Student: The target is a polyketide cyclase from Micrococcales. What is its binding site like?

Tutor: Largely a hydrophobic helical surface, bordered by strands and lysine-bearing loops. All structures and binding changes here are computed predictions, not measurements.

Student: The target sequence is: MKYTQEIVVDVPRARFIELFDDPDNLPKWQSGLISFEPLSGEPGRPGAKSRLTFKRGKGTMEMIETITDRDLPDVFEATYDAKGVHNICRNEFHEAGSHATRWVAHNVFEFTGAMKFAGALFGKSFPKASYKYQEAFKAFAESQPKP

The starting 67-residue minibinder is: SRRRRLRLLDKYLDEIIEFLEDNFGDPDDFADPDNAELIREFIEDPQKFIEDYPDKVDDALDELEDE

Modelled complex:
């Protein structure tokens, strides 16, 4: 399953990246994030793996993030792994004039085994969920004081 | 066949429900309204869902055969 979504965030790209690339900001826009645990590699660099734990409904959800490309301010790509689910998220950041950033997110979801059934039946929920993620960052970034 | 695919679904049903709960634990938070209701119905009673939505289930079952 593959889709591309984009959003315009009304902050200059340099400011966008400053906010986006700061791990202290993750809980401020990623609703339900309980913990970010570095597992291997140098945090923030290609090859780094981290365990993310989210509060979801009545329980928690874990996923493994692997950073696969970091060429900021232009590109950030990571993979996210949970049981039977592999997501590749490639982010591109384009200047949209001197005061805004166009964030393009390319998503690939690969389901294995029984998760193919869930993906086929409920797959329309993933693009909507991804876009809410982009909207949350937009709201966060635009609410921040100007540097 | 449909019968074989239903046996595969039944074998992995608990894992599928756990995945849905983990990713859509409150379906109203992350899915559109129509999908939110379908997800809740599947989690609450998968066998009734299979009976109630045979065309949706059959389309999704086709994905289980190829791996």
């Amino acid at each position: 399953m593959k889709y591309t979504q984009e959003i315009v965030v009304d902050v200059p790209r340099a400011r966008f990246i400053e906010l986006f690339d700061d791990p202290d900001n993750l809980p401020k826009w990623q609703s339900g994030l309980i913990s970010f645990e570095p597992l291997s590699g140098e945090p923030g660099r290609p090859g780094a793996k981290s365990r993310l734990t989210f509060k979801r409904g009545k329980g928690t959800m874990e996923m493994i993030e692997t950073i696969t490309d970091r060429d900021l301010p232009d590109v950030f790509e990571a993979t996210y792994d949970a049981k039977g689910v592999h997501n590749i998220c490639r982010n591109e950041f384009h200047e949209a004039g001197s005061h805004a950033t166009r964030w393009v997110a390319h998503n690939v979801f690969e389901f294995t085994g029984a998760m193919k059934f869930a993906g086929a039946l409920f797959g329309k929920s993933f693009p909507k969920a991804s876009y809410k993620y982009q909207e949350a960052f937009k709201a966060f970034a635009e609410s921040q004081p100007k540097p | 066949s449909r019968r074989r695919r239903l046996r595969l679904l039944d074998k992995y049903l608990d894992e599928i429900i756990e995945f849905l709960e983990d990713n859509f634990g409150d379906p109203d938070d992350f899915a559109d309204p129509d999908n939110a209701e379908l997800i809740r119905e599947f989690i609450e009673d998968p066998q009734k869902f299979i009976e109630d939505y045979p065309d949706k289930v059959d389309d999704a079952l086709d994905e289980l055969e190829d791996e």

How do they meet?

Tutor: The binder's Ile16, Phe19, Leu20 and Phe24 in helix 1 cover a patch including target Phe117, Phe122 and Phe126. Helices 2 to 4 gather around target Phe117, Leu121 and Phe122. Each step mutates the baseline, the best binder so far.

Student: Is K56R, in helix 4, an improvement or a regression?

Tutor: Neither; predicted binding is on par, so the baseline stays. Arginine rests against target Leu121, which lysine only grazes, without evident benefit.

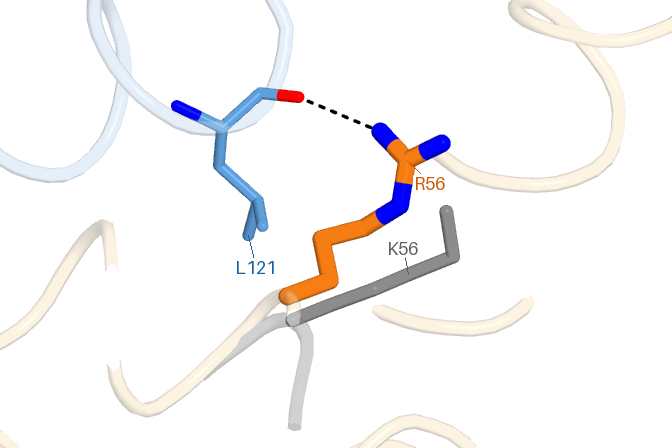
K56R beside target Leu121, with the old side chain gray, the new one orange and target residues blue. In every panel, a dashed line is a polar contact in that particular model; only those that persist from model to model count as bonds in the text.

Student: Would N23F, in helix 1, disrupt binding?

Tutor: No, it enhances predicted binding and is kept. Asparagine skims target Arg56 and Met61, whereas phenylalanine settles against Phe109, Phe126 and Ala129. The ring probably fills a hydrophobic space that a small amide cannot. Binder Phe19 and Phe24 also gain packing.

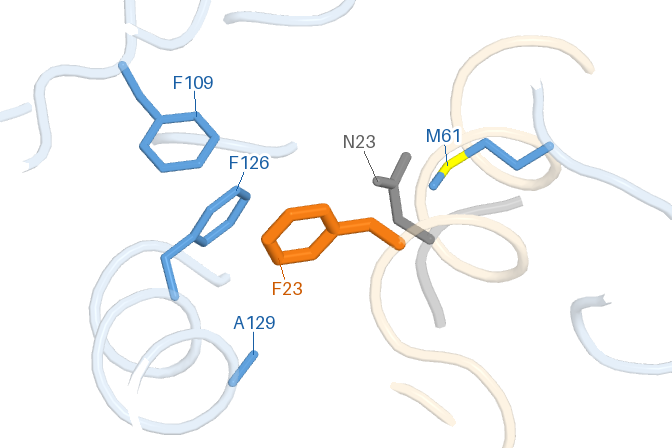
N23F among target Met61, Phe109, Phe126 and Ala129.

Student: What is the effect of L20A, N35K and F42Y together?

Tutor: Negative, and strongly so in the prediction; they are discarded. In the baseline, binder Leu20 and Phe42 both touch target Phe122, and loop residue Asn35 hydrogen-bonds to target Ser125. The variant cannot be placed reliably, so its contacts are unknown. Poorer hydrophobic cover is plausible, but no single mutation can be blamed.

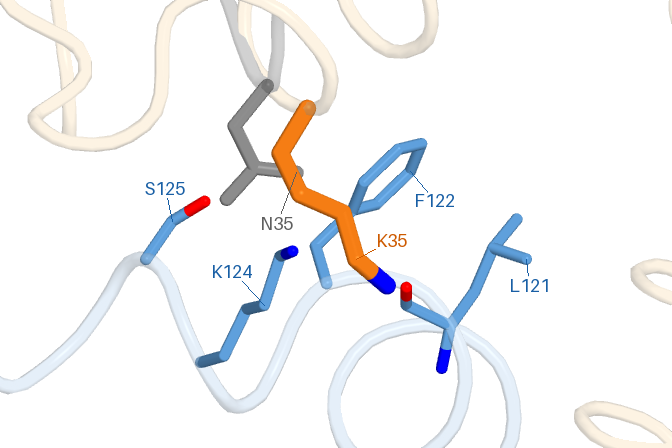
N35K, overlaid on the earlier pose, near target Leu121, Phe122, Lys124 and Ser125.

Student: True or false: E63A, in helix 4, boosts affinity.

Tutor: True, predicted affinity rises, and Ala63 joins the baseline. Glutamate lies against target Lys116 and Ala120; alanine retains only Lys116. The contacts don't explain the gain, though partly burying a carboxylate may be costly.

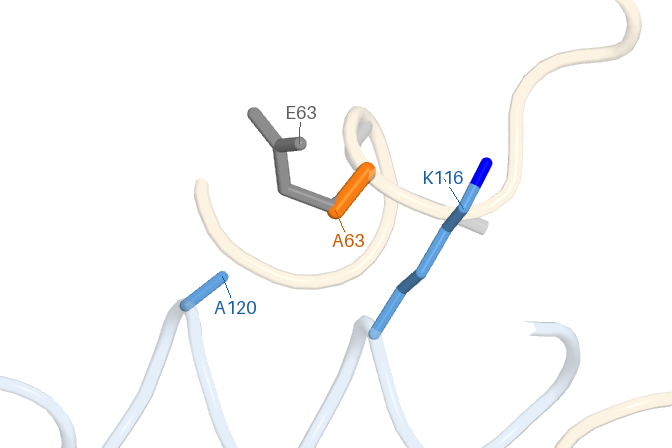
E63A beside target Lys116 and Ala120.

Student: Do E15A, E21Y and A31G improve on the baseline or fall behind?

Tutor: They fall behind in predicted binding and are dropped. In helix 1, Tyr21 gains packing against target Arg56 and Gly57, but Ala15 forfeits the salt bridge to target Lys83. Loop position 31 loses its backbone hydrogen bond to target Lys128. Together, the losses may outweigh the gain.

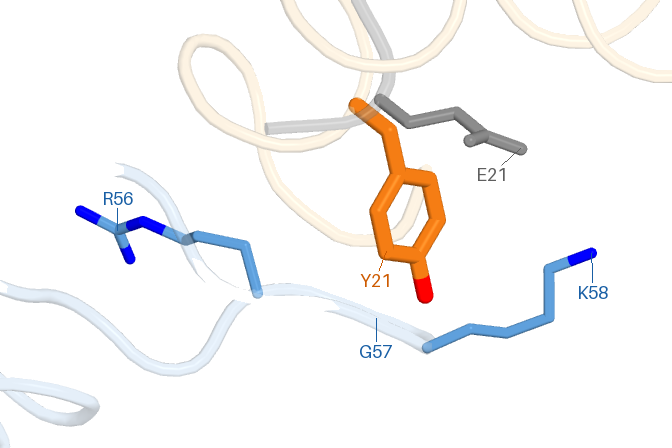
E21Y beside target Arg56, Gly57 and Lys58.

Student: Would D22N, in helix 1, disrupt binding?

Tutor: No, modelled binding strengthens, and it carries forward. Aspartate leans on target Met61. Asparagine adds target Phe54 and backbone hydrogen bonds to Arg56 and Tyr133, while binder Phe23 also bonds to Tyr133. Removing the charge may let the helix nestle closer to these hydrophobic residues.

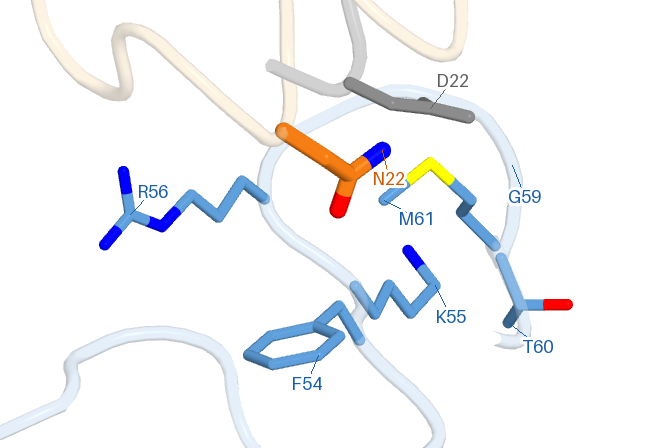
D22N near target Phe54, Arg56 and Met61.

Student: What is the effect of the loop mutation P33I?

Tutor: Neutral, as predicted binding goes, so proline stays. It has no consistent target contact, and isoleucine's new touch on target Lys128 apparently adds little.

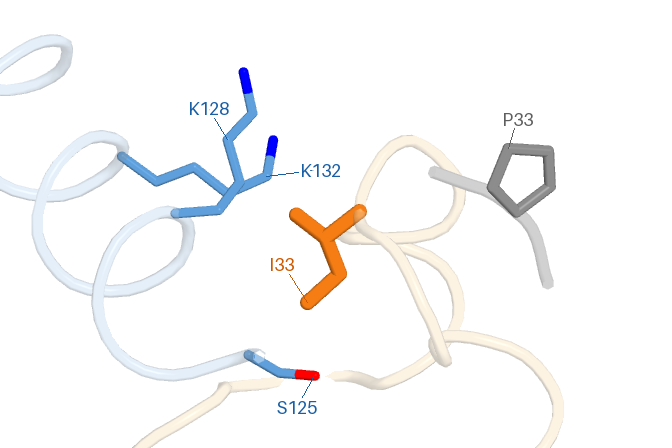
P33I near target Ser125, Lys128 and Lys132, with the old binder overlaid on the new pose.

Student: True or false: E18Q, in helix 1, raises affinity.

Tutor: False; expected affinity stays level, and the baseline stands. Glutamate rests on target Thr60, while glutamine only brushes Gly59, Thr60 and Met61. This charge seems dispensable.

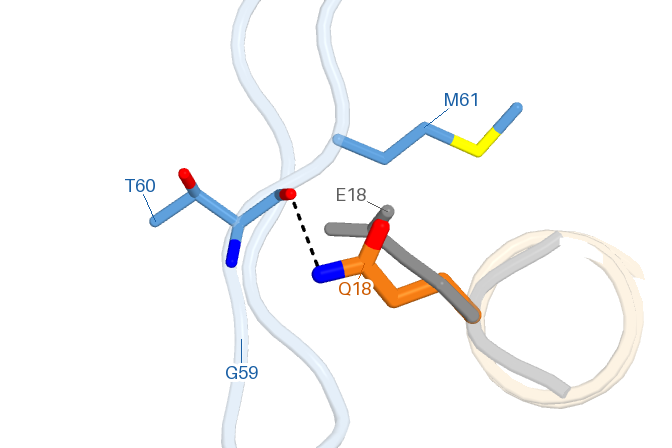
E18Q beside target Gly59, Thr60 and Met61.

Student: Is F30Y, in the loop, a gain or a loss?

Tutor: Neither; computed binding is comparable, so Phe30 remains. With the added hydroxyl, the ring exchanges target Ala129 for Lys132, apparently an even trade.

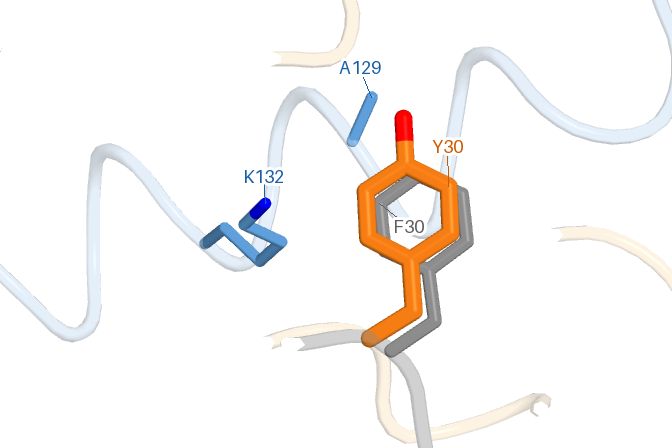
F30Y beside target Ala129 and Lys132.

Student: Would L9I, G25E and A31L disrupt binding?

Tutor: Yes, predicted binding suffers, and none is kept. Position 9 in helix 1 still touches target Phe117. In the loop, Glu25 gains a salt bridge to target Arg56, while Leu31 finds no lasting partner. Binder Asn22 and Phe23 lose their backbone bonds to target Tyr133, perhaps costing more than the bridge supplies.

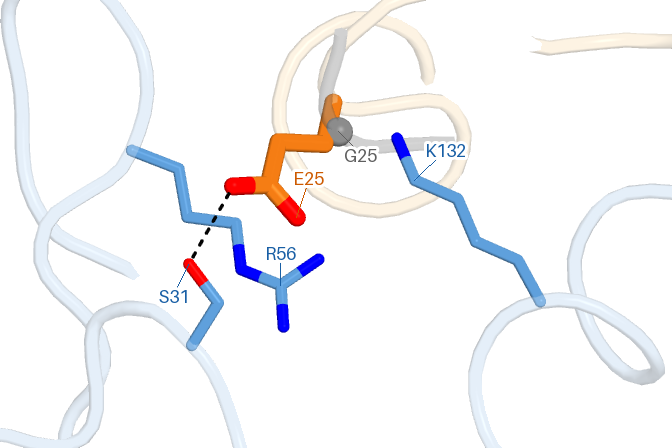
G25E near target Ser31, Arg56 and Lys132.

Student: What does A60W in helix 4 do?

Tutor: Negative, with a large predicted drop, so alanine stays. Its methyl fits against target Phe117, Ala120 and Leu121. Tryptophan loses Ala120, and binder Ile16, Leu20 and Asn22 each lose a contact too, suggesting that the bulky ring shifts the whole binder.

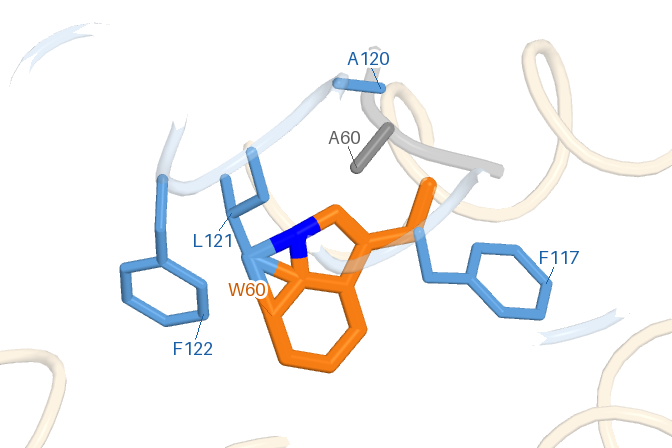
A60W among target Phe117, Ala120, Leu121 and Phe122.

Student: True or false: A60V boosts affinity.

Tutor: False; predicted affinity falls sharply, and the baseline holds. Valine keeps target Ala120 and Leu121 but loses Phe117, and both backbone bonds to target Tyr133 vanish. Even a small branched side chain seems too much here.

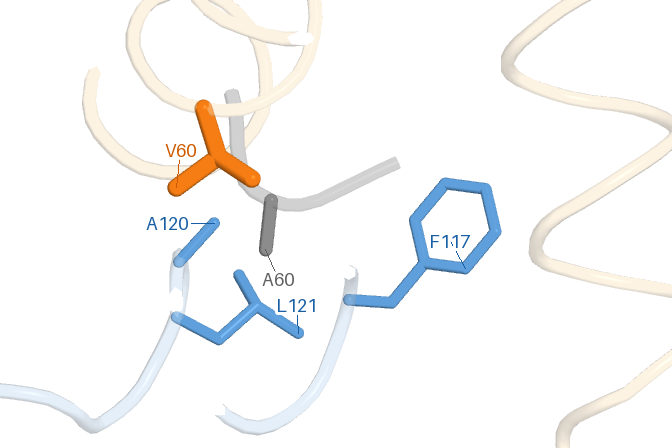
A60V among target Phe117, Ala120 and Leu121.

Student: Is E65D, in helix 4, an improvement or a regression?

Tutor: Neither; it is predicted to bind similarly and isn't adopted. The shorter aspartate gives up a salt bridge to target Lys116, so that bridge probably contributes little.

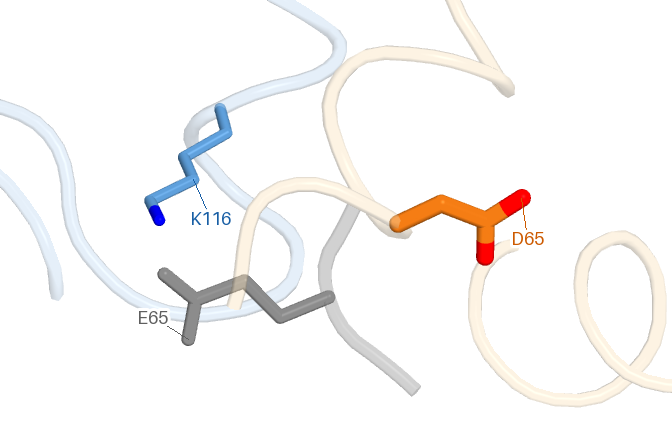
E65D near target Lys116.

Student: Would N22V, F30D and A60K disturb binding?

Tutor: Yes, modelled binding weakens, so they are set aside. Val22 keeps the backbone bond to target Arg56 but not Tyr133. Asp30 loses the ring's contact with target Ala129. Lys60 retains alanine's partners, perhaps because it can bend. Their individual effects can't be separated.

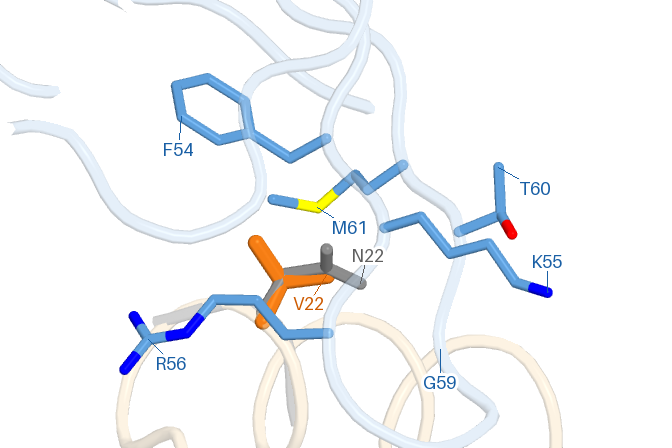
N22V near target Phe54, Arg56, Gly59 and Met61.

Student: What is the combined effect of Y12H, P33I and I50L?

Tutor: Positive for predicted binding; all three enter the baseline. His12 in helix 1 touches target Ala114 as tyrosine does, and Leu50 in helix 3 just reaches target Phe117. Ile33 now lies against target Ser125, Ala129 and Lys132. Binder Asp32 moves its salt bridge from target Lys128 to Lys132, and the loop gains backbone bonds to Ser125 and Lys128. A better-seated loop may explain this, but P33I alone is neutral, so credit belongs to the combination.

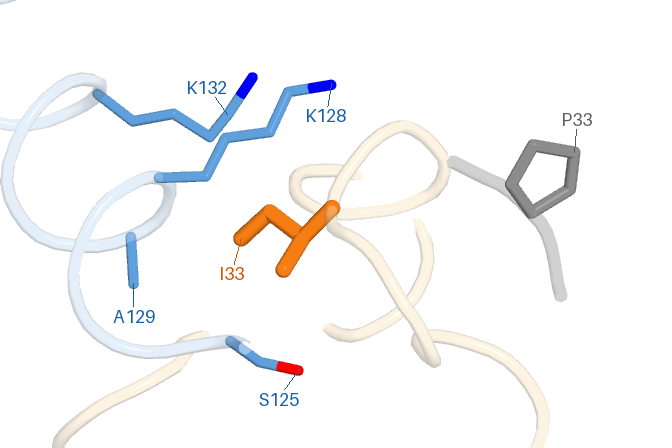
P33I near target Ser125, Lys128, Ala129 and Lys132, with the old binder overlaid on the new pose.

Student: True or false: N22R increases affinity.

Tutor: False; computed affinity goes down, and Asn22 stays. Arginine reaches target Phe54 and bonds to Tyr133, but surrenders asparagine's hydrogen bonds with target Arg56. The compact amide probably suits that target loop better.

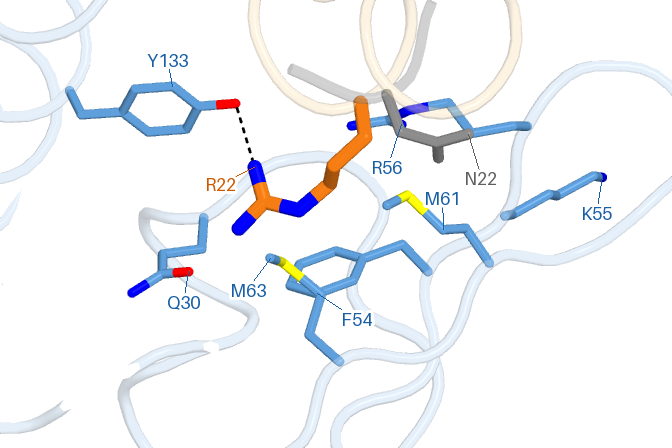
N22R near target Phe54, Arg56, Met61 and Tyr133.

Student: Which design is best overall?

Tutor: The one carrying Y12H, D22N, N23F, P33I, I50L and E63A. It is predicted to bind far better than the start, with a confidently modelled interface.

Its sequence is: SRRRRLRLLDKHLDEIIEFLENFFGDPDDFADIDNAELIREFIEDPQKFLEDYPDKVDDALDALEDE

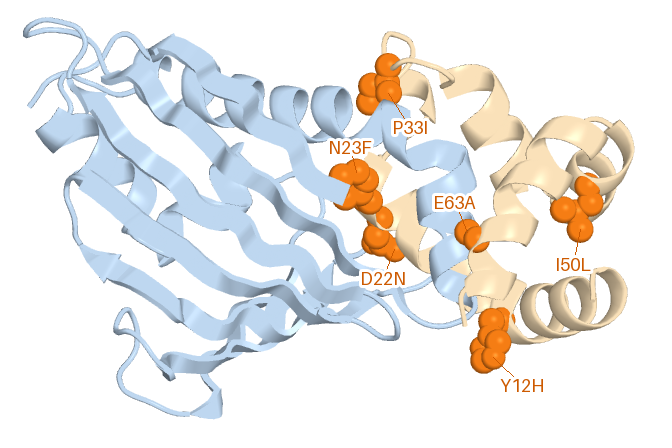
The final complex, with the target pale blue, the binder pale orange and side chains that differ from the start as orange spheres.

Student: What does this target want from a binder?

Tutor: The predictions favor a broad hydrophobic face. Aromatic binder residues Phe19, Phe23 and Phe24 surround target Phe126, while binder Leu20, Ile39, Phe42 and Phe49 cover target Phe122. Binder Leu9 and Leu61 meet target Phe117.

Around that core, they favor small alanines at binder positions 60 and 63 and a compact, neutral asparagine at 22. Combined mutations give weaker support for keeping Glu15 opposite target Lys83, and for Ile33 alongside His12 and Leu50.

They disfavor bulk or branching at 60, charge at 22, and combinations that thin the hydrophobic face. An extra contact at the rim is not, by itself, a reason to expect tighter binding.